# Mutating a minibinder against a PadR family regulator

The target is a PadR family transcriptional regulator from Bacillota.

Target sequence: MNPQFKKGVLELCVLVLVKQKDQYGYELAQNLTNQIAIAEGSLYPLLRRMTKDQYLRTYTAKSSEGPPRKYYQLSDLGEKYMEELISEWNVFQGSVNNLIKEATEG

Starting binder: GVEELNDDEADPLVFRIDFALGRAMDEAKRTGTRGDPAVIATIASISRAFTAAIRRFQLLKDERLRQ

Co-folded model of the target and the binder:
Amino acid sequence: MNPQFKKGVLELCVLVLVKQKDQYGYELAQNLTNQIAIAEGSLYPLLRRMTKDQYLRTYTAKSSEGPPRKYYQLSDLGEKYMEELISEWNVFQGSVNNLIKEATEG
Amino acid sequence: GVEELNDDEADPLVFRIDFALGRAMDEAKRTGTRGDPAVIATIASISRAFTAAIRRFQLLKDERLRQ
Repeated sequence: MNPQFKKGVLELCVLVLVKQKDQYGYELAQNLTNQIAIAEGSLYPLLRRMTKDQYLRTYTAKSSEGPPRKYYQLSDLGEKYMEELISEWNVFQGSVNNLIKEATEG
Repeated sequence: GVEELNDDEADPLVFRIDFALGRAMDEAKRTGTRGDPAVIATIASISRAFTAAIRRFQLLKDERLRQ
């Protein structure tokens, strides 16, 4: 998979997941792996970058069953970015699918 | 009071310990070994490492606020 394309897809997936609820790193990795195959080493650099860009915020809080964890939370800026990215991905995916259909049907 | 840590200072160590903790707890649940003393000791050790890493970041933030 093209690294830029995979990174963009993972970024969107993280935003959608934290929109549903605040999650810690291991929890995010598990939820992503349930949907798509990911290299474990690719998630941390992505989360660090998204936090630096202020799409995500973090805080430390106790989980219900254990010690404190570091949670990722969707910021207002992150939510606006997510909505924009969803729109752009839908258009991009539609365009690519049309080209593929033309090449394989022609 | 709780203060937010700088995310640029929340480093790969905290992230890696979070995974180690999550994997250990998930394995104990899946294998029914939550009550095994060796498993309890392992999880406690990982939890202490996580707490130490978080405390380190809190101390660094407090030092910057005083300067």

All structures and effects on binding described here are computed predictions, not measurements.

## F19M

Problem: Binder Phe19, on helix 1, rests against target Gly25, Tyr26 and Ala29. What predicted outcome would you anticipate from F19M?

Solution: Essentially no change. Methionine keeps target Tyr26 and Ala29 and reaches Glu40, suggesting that a ring is optional here. The starting design remains the incumbent, the best so far.

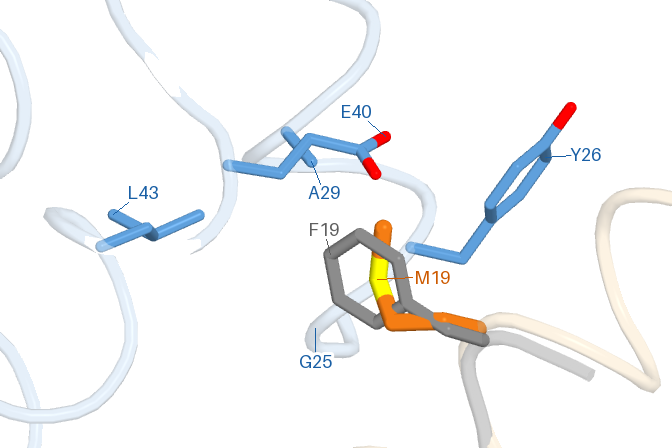
F19M, with the old side chain gray, the new one orange, and target Gly25, Tyr26, Ala29, Glu40 and Leu43 blue. Here and below, any dashes link polar atoms that lie close in one sampled model; the discussion ignores those that don't recur across predictions.

## F50V

Problem: On helix 2, binder Phe50 lies against target Pro68 and Arg69. Evaluate F50V: is the predicted binder better, worse or equivalent?

Solution: Worse, so the incumbent stays. The variant cannot be placed reliably on the target. Valine is probably too short to cover the surface the ring reaches.

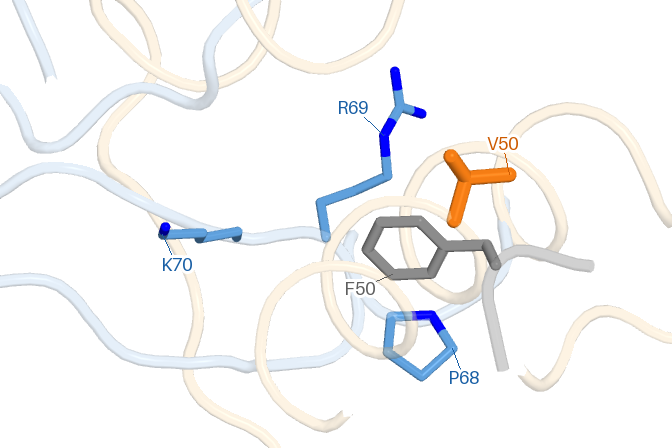
F50V laid onto the earlier design's pose, near target Pro68, Arg69 and Lys70.

## M25G

Problem: Binder Met25, on helix 1, touches Glu65 in a target loop. Does M25G hurt predicted binding?

Solution: Yes, and the variant is dropped. Its binding position is uncertain. Glycine removes the side chain, and its flexibility may also loosen the helix.

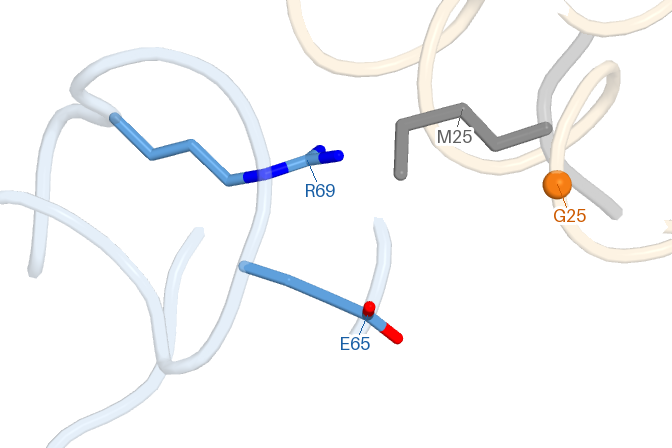
M25G beside target Glu65 and Arg69.

## S47W

Problem: Binder Ser47, on helix 2, sits against target Pro67. Does S47W strengthen or weaken the modelled complex?

Solution: It weakens it, so serine stays. No dependable arrangement of the chains emerges, perhaps because tryptophan cannot fit so close to the target loop.

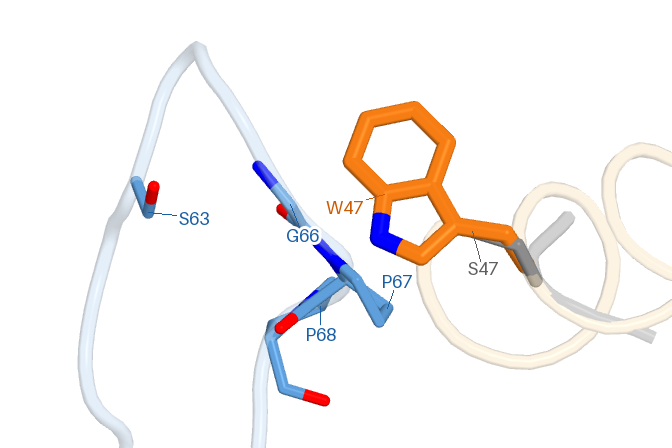
S47W beside target Ser63, Gly66, Pro67 and Pro68.

## D26E

Problem: Binder Asp26, on helix 1, leans on target Tyr26 and hydrogen-bonds to it. What would you expect D26E to do to computed binding?

Solution: It declines, and aspartate is kept. The variant's placement is doubtful. Since the charge is unchanged, the longer side chain may put the carboxylate out of position.

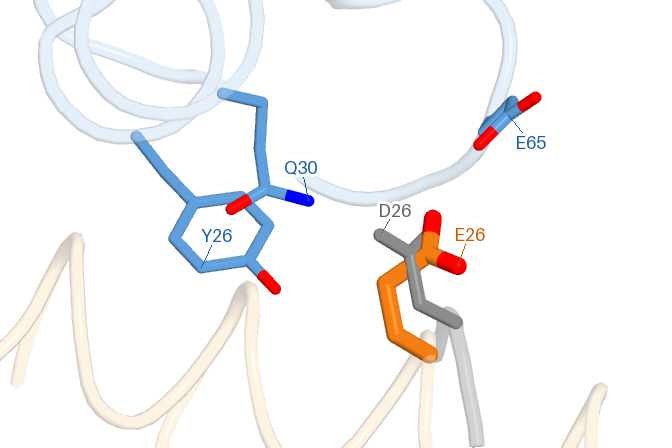
D26E beside target Tyr26, Gln30 and Glu65.

## F50Y

Problem: Binder Phe50 contacts target Pro68 and Arg69. Is F50Y predicted to give a better, worse or equivalent binder?

Solution: A better binder, which becomes the incumbent. Tyr50 lies against target Pro67 and Arg69 and hydrogen-bonds to the Lys70 backbone. Elsewhere, binder Asp11 gains a salt bridge to target Arg48, while binder Asp18 and Phe57 meet target Tyr26 and Lys70, respectively. Tyrosine likely preserves the packing that valine cannot supply, while adding a polar anchor.

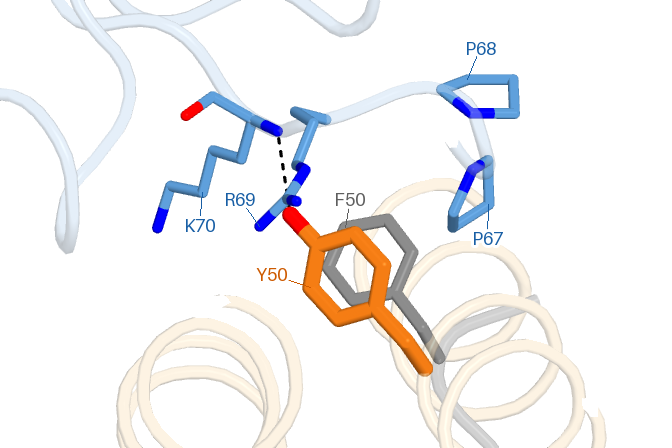
F50Y beside target Pro67, Pro68, Arg69 and Lys70.

## F57W

Problem: Binder Phe57, on helix 2, touches target Lys70. Does F57W hurt computed binding?

Solution: No, it helps, and joins F50Y in the incumbent. Tryptophan keeps target Lys70 and spreads over Thr58, Tyr59 and Thr60. The gain probably comes from the broader ring covering this strand.

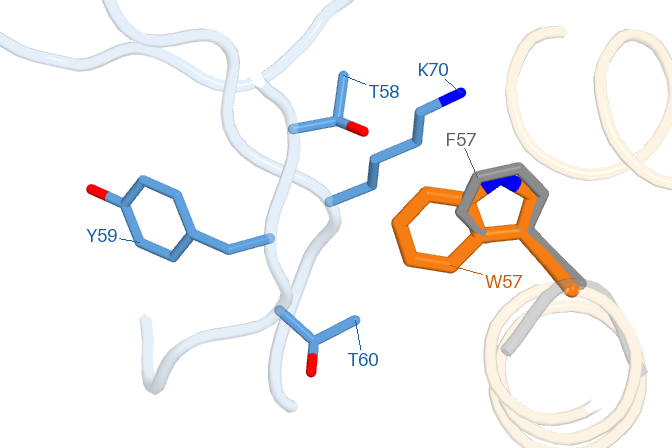
F57W beside target Thr58, Tyr59, Thr60 and Lys70.

## F15W

Problem: Binder Phe15, on helix 1, nestles against target Leu43, Tyr44 and Leu47. Does F15W strengthen or weaken the predicted complex?

Solution: Neither, so phenylalanine stays. Tryptophan holds the same hydrophobic patch and adds target Gly25, while nearby contacts shift. The site appears to accept either aromatic side chain.

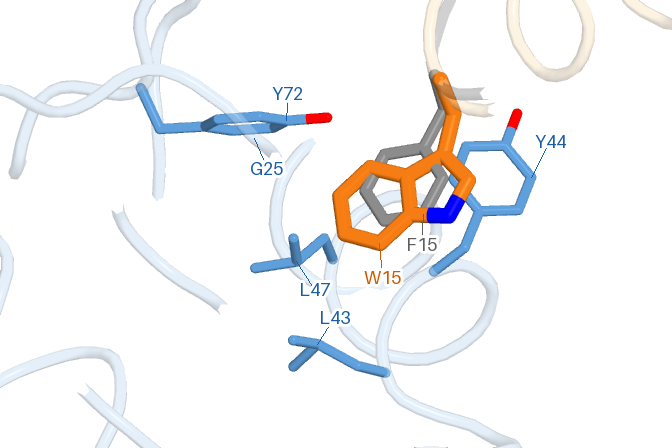
F15W beside target Gly25, Leu43, Tyr44, Leu47 and Tyr72.

## R23A

Problem: Binder Arg23, on helix 1, lies against target Tyr26 and forms a salt bridge with Glu40. What prediction would you anticipate for R23A?

Solution: Essentially no change, and the incumbent stands. Alanine only grazes target Tyr26. The bridge disappears, as do the links from binder Asp26 to target Gln30 and from binder Lys29 to target Glu65. These polar contacts seem to contribute little.

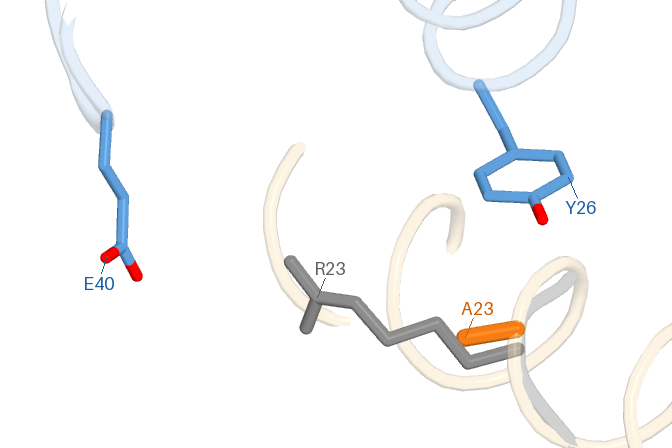
R23A beside target Tyr26 and Glu40.

## I54W

Problem: Binder Ile54, on helix 2, meets target strand residues Thr60 and Lys70. Evaluate I54W: better, worse or equivalent in the prediction?

Solution: Far worse, so it is set aside. Tryptophan retains only target Thr60, and binder Trp57 and Lys61 lose their hold on target Thr58. The added bulk may push helix 2 away from the strand.

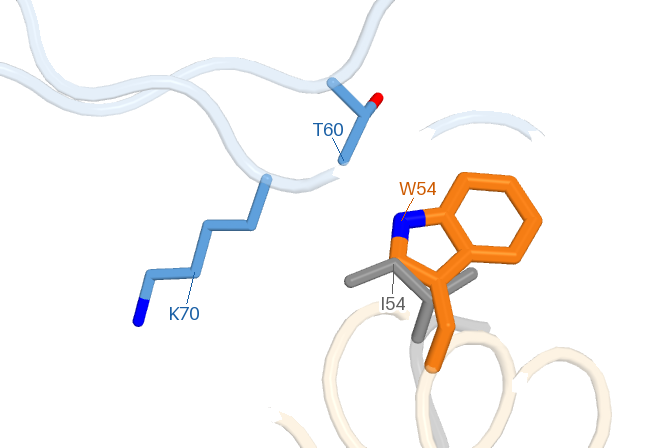
I54W beside target Thr60 and Lys70.

## F15L

Problem: Binder Phe15 covers Leu43, Tyr44 and Leu47 on a target helix. Does F15L hurt predicted binding?

Solution: Yes, severely, and the incumbent holds. Leucine misses target Leu43. Binder Asp11 also loses target Tyr44, and binder Asp7 its salt bridge to target Arg48. A smaller side chain likely underfills the patch and unsettles its neighbours.

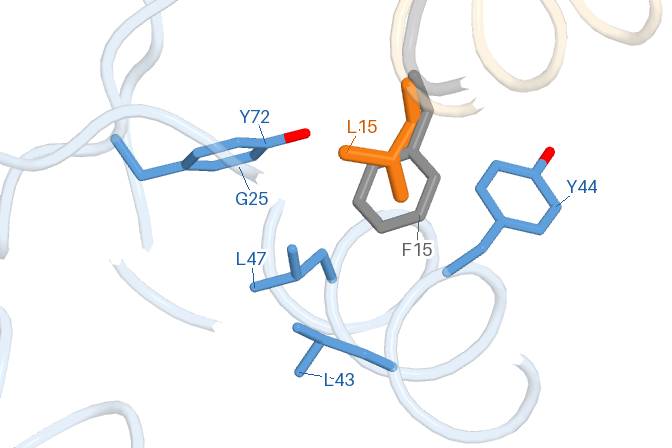
F15L beside target Gly25, Leu43, Tyr44, Leu47 and Tyr72.

## K29R

Problem: Binder Lys29, on helix 1, forms a salt bridge with target Glu65. Does K29R strengthen or weaken the computed complex?

Solution: It does neither, so lysine remains. Arginine makes the same bridge, suggesting that either positive side chain serves.

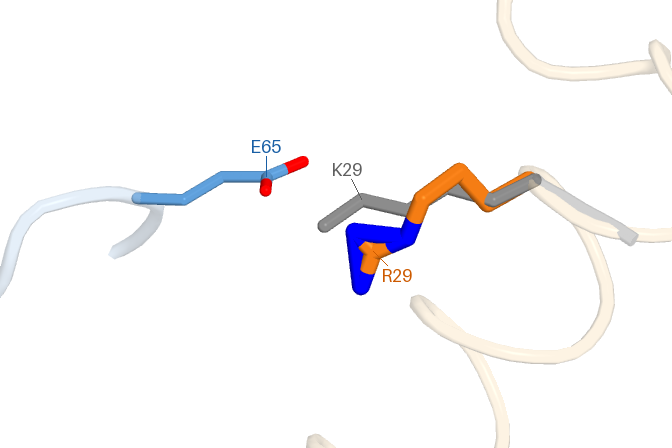
K29R beside target Glu65.

## D11A

Problem: Binder Asp11, on helix 1, hydrogen-bonds to target Tyr44 and pairs with the charges of Arg48 and Lys70. What predicted effect would you expect from D11A?

Solution: A large decline, so aspartate stays. Alanine merely brushes target Tyr44 and Lys70, and binder Asp7 loses its bridge to target Arg48. The carboxylate probably ties this basic region to the binder, as a methyl group cannot.

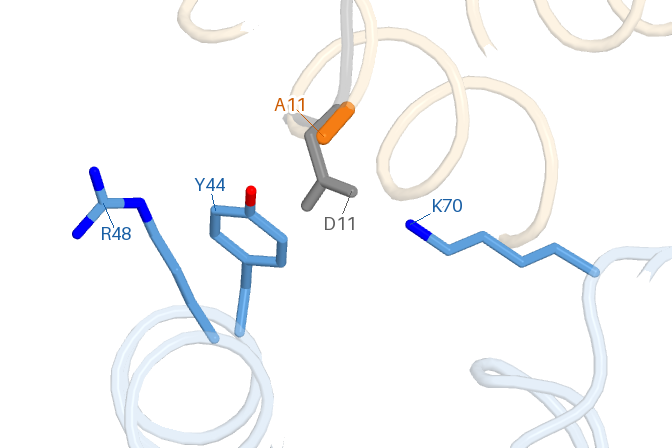
D11A beside target Tyr44, Arg48 and Lys70.

## F15I

Problem: Binder Phe15 sits on target Leu43, Tyr44 and Leu47. Does F15I make the modelled binder better, worse or equivalent?

Solution: Far worse, and it is discarded. Isoleucine reaches only target Tyr44, and binder Asp7 and Asp11 lose the same contacts as with leucine. With tryptophan tolerated, the patch seems to need a large aromatic surface rather than hydrophobicity alone.

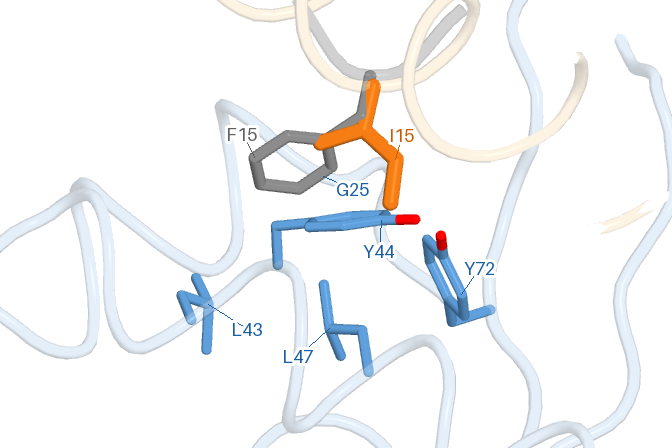
F15I beside target Gly25, Leu43, Tyr44, Leu47 and Tyr72.

## I54L

Problem: Binder Ile54 touches target Thr60 and Lys70. Does I54L hurt modelled binding?

Solution: No, it helps, and enters the incumbent. Leucine keeps those partners and adds target Arg69, although binder Phe19 loses target Gly25. Moving the branch point outward likely improves the fit without adding bulk.

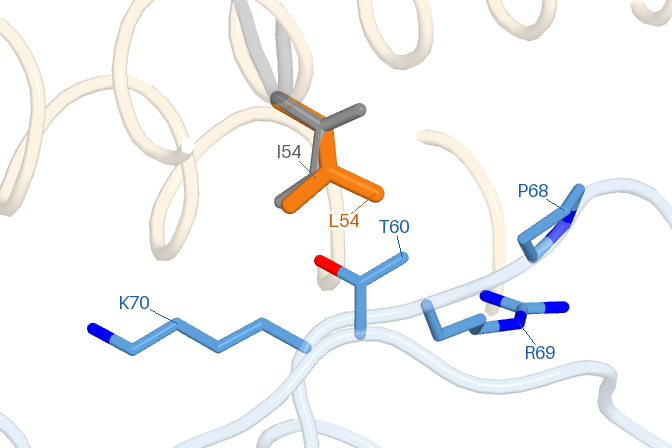
I54L beside target Thr60, Pro68, Arg69 and Lys70.

## D7E

Problem: Binder Asp7, on helix 1, makes a salt bridge with target Arg48. Does D7E strengthen or weaken the predicted complex?

Solution: Neither, and the incumbent is unchanged. Glutamate hardly contacts target Arg48, while binder Phe19 regains target Gly25 and binder Arg23 pairs with target Glu40. The lost bridge may be minor, or offset by these gains.

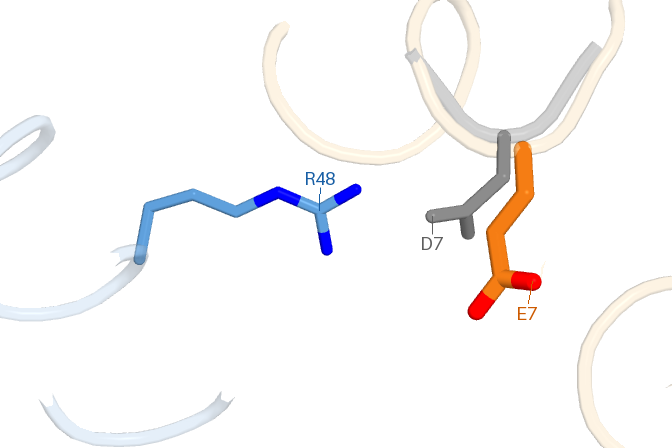
D7E beside target Arg48.

## D18I

Problem: Binder Asp18, on helix 1, hydrogen-bonds to the backbone of target Gly25 and Tyr26 and forms a salt bridge with Arg69. What computed outcome would you anticipate for D18I?

Solution: A steep decline, so aspartate is retained. The variant finds no convincing position on the target. Isoleucine's side chain can neither accept hydrogen bonds nor pair with arginine, which probably explains the loss.

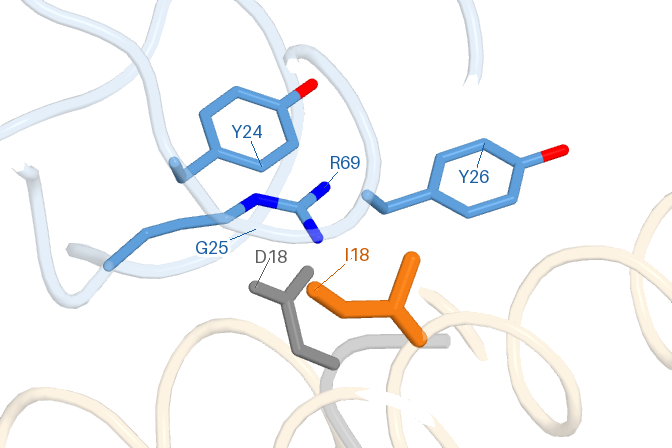
D18I laid onto the earlier design's pose, near target Tyr24, Gly25, Tyr26 and Arg69.

## L54Y

Problem: Binder Leu54 fits against target Thr60, Arg69 and Lys70. Evaluate L54Y: is predicted binding better, worse or equivalent?

Solution: Far worse, so leucine stays. Tyrosine hydrogen-bonds to target Thr60 but gives up Arg69 and Lys70. Binder Trp57 loses target Thr58, and binder Gln58 its bond to target Thr60. Despite some gains elsewhere, a large ring again seems to crowd this site.

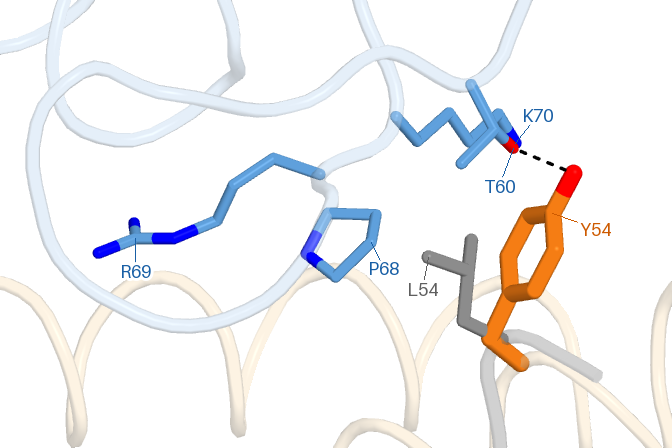
L54Y beside target Thr60, Pro68, Arg69 and Lys70.

## F50Y, I54L and F57W together

The best design overall carries F50Y, I54L and F57W, all on helix 2. It is predicted to bind far better than the start, and its interface is modelled with confidence.

Final sequence: GVEELNDDEADPLVFRIDFALGRAMDEAKRTGTRGDPAVIATIASISRAYTAALRRWQLLKDERLRQ

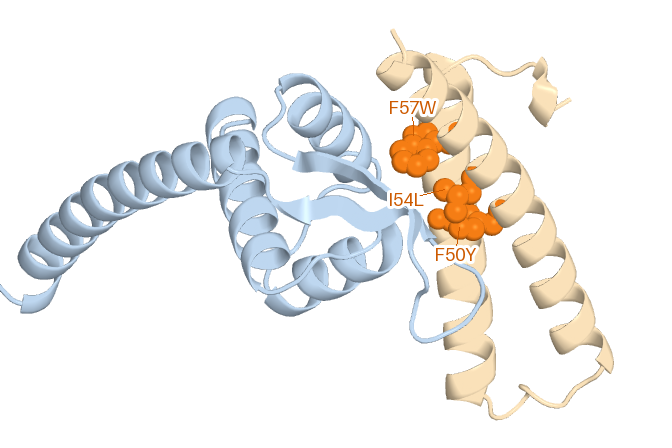
The final complex, with the target pale blue, the binder pale orange and the side chains changed by F50Y, I54L and F57W as orange spheres.

## What this target wants from a binder

On binder helix 1, the predictions favor a large aromatic residue at position 15 for the target's Leu43, Tyr44 and Leu47 patch. They also favor acidic anchors around it: Asp11 for target Tyr44, Arg48 and Lys70, and Asp18 for target Arg69 and the Gly25 and Tyr26 backbone. Binder positions 7, 19, 23 and 29 tolerate the mutations tried.

On binder helix 2, they favor Tyr50 to reach the target's Lys70 backbone, a medium aliphatic side chain such as leucine at 54, and the broad ring of Trp57 over the target strand.

They disfavor aliphatic residues at binder position 15, nonpolar replacements at 11 or 18, glycine at 25, glutamate at 26, tryptophan at 47, valine at 50 and large rings at 54.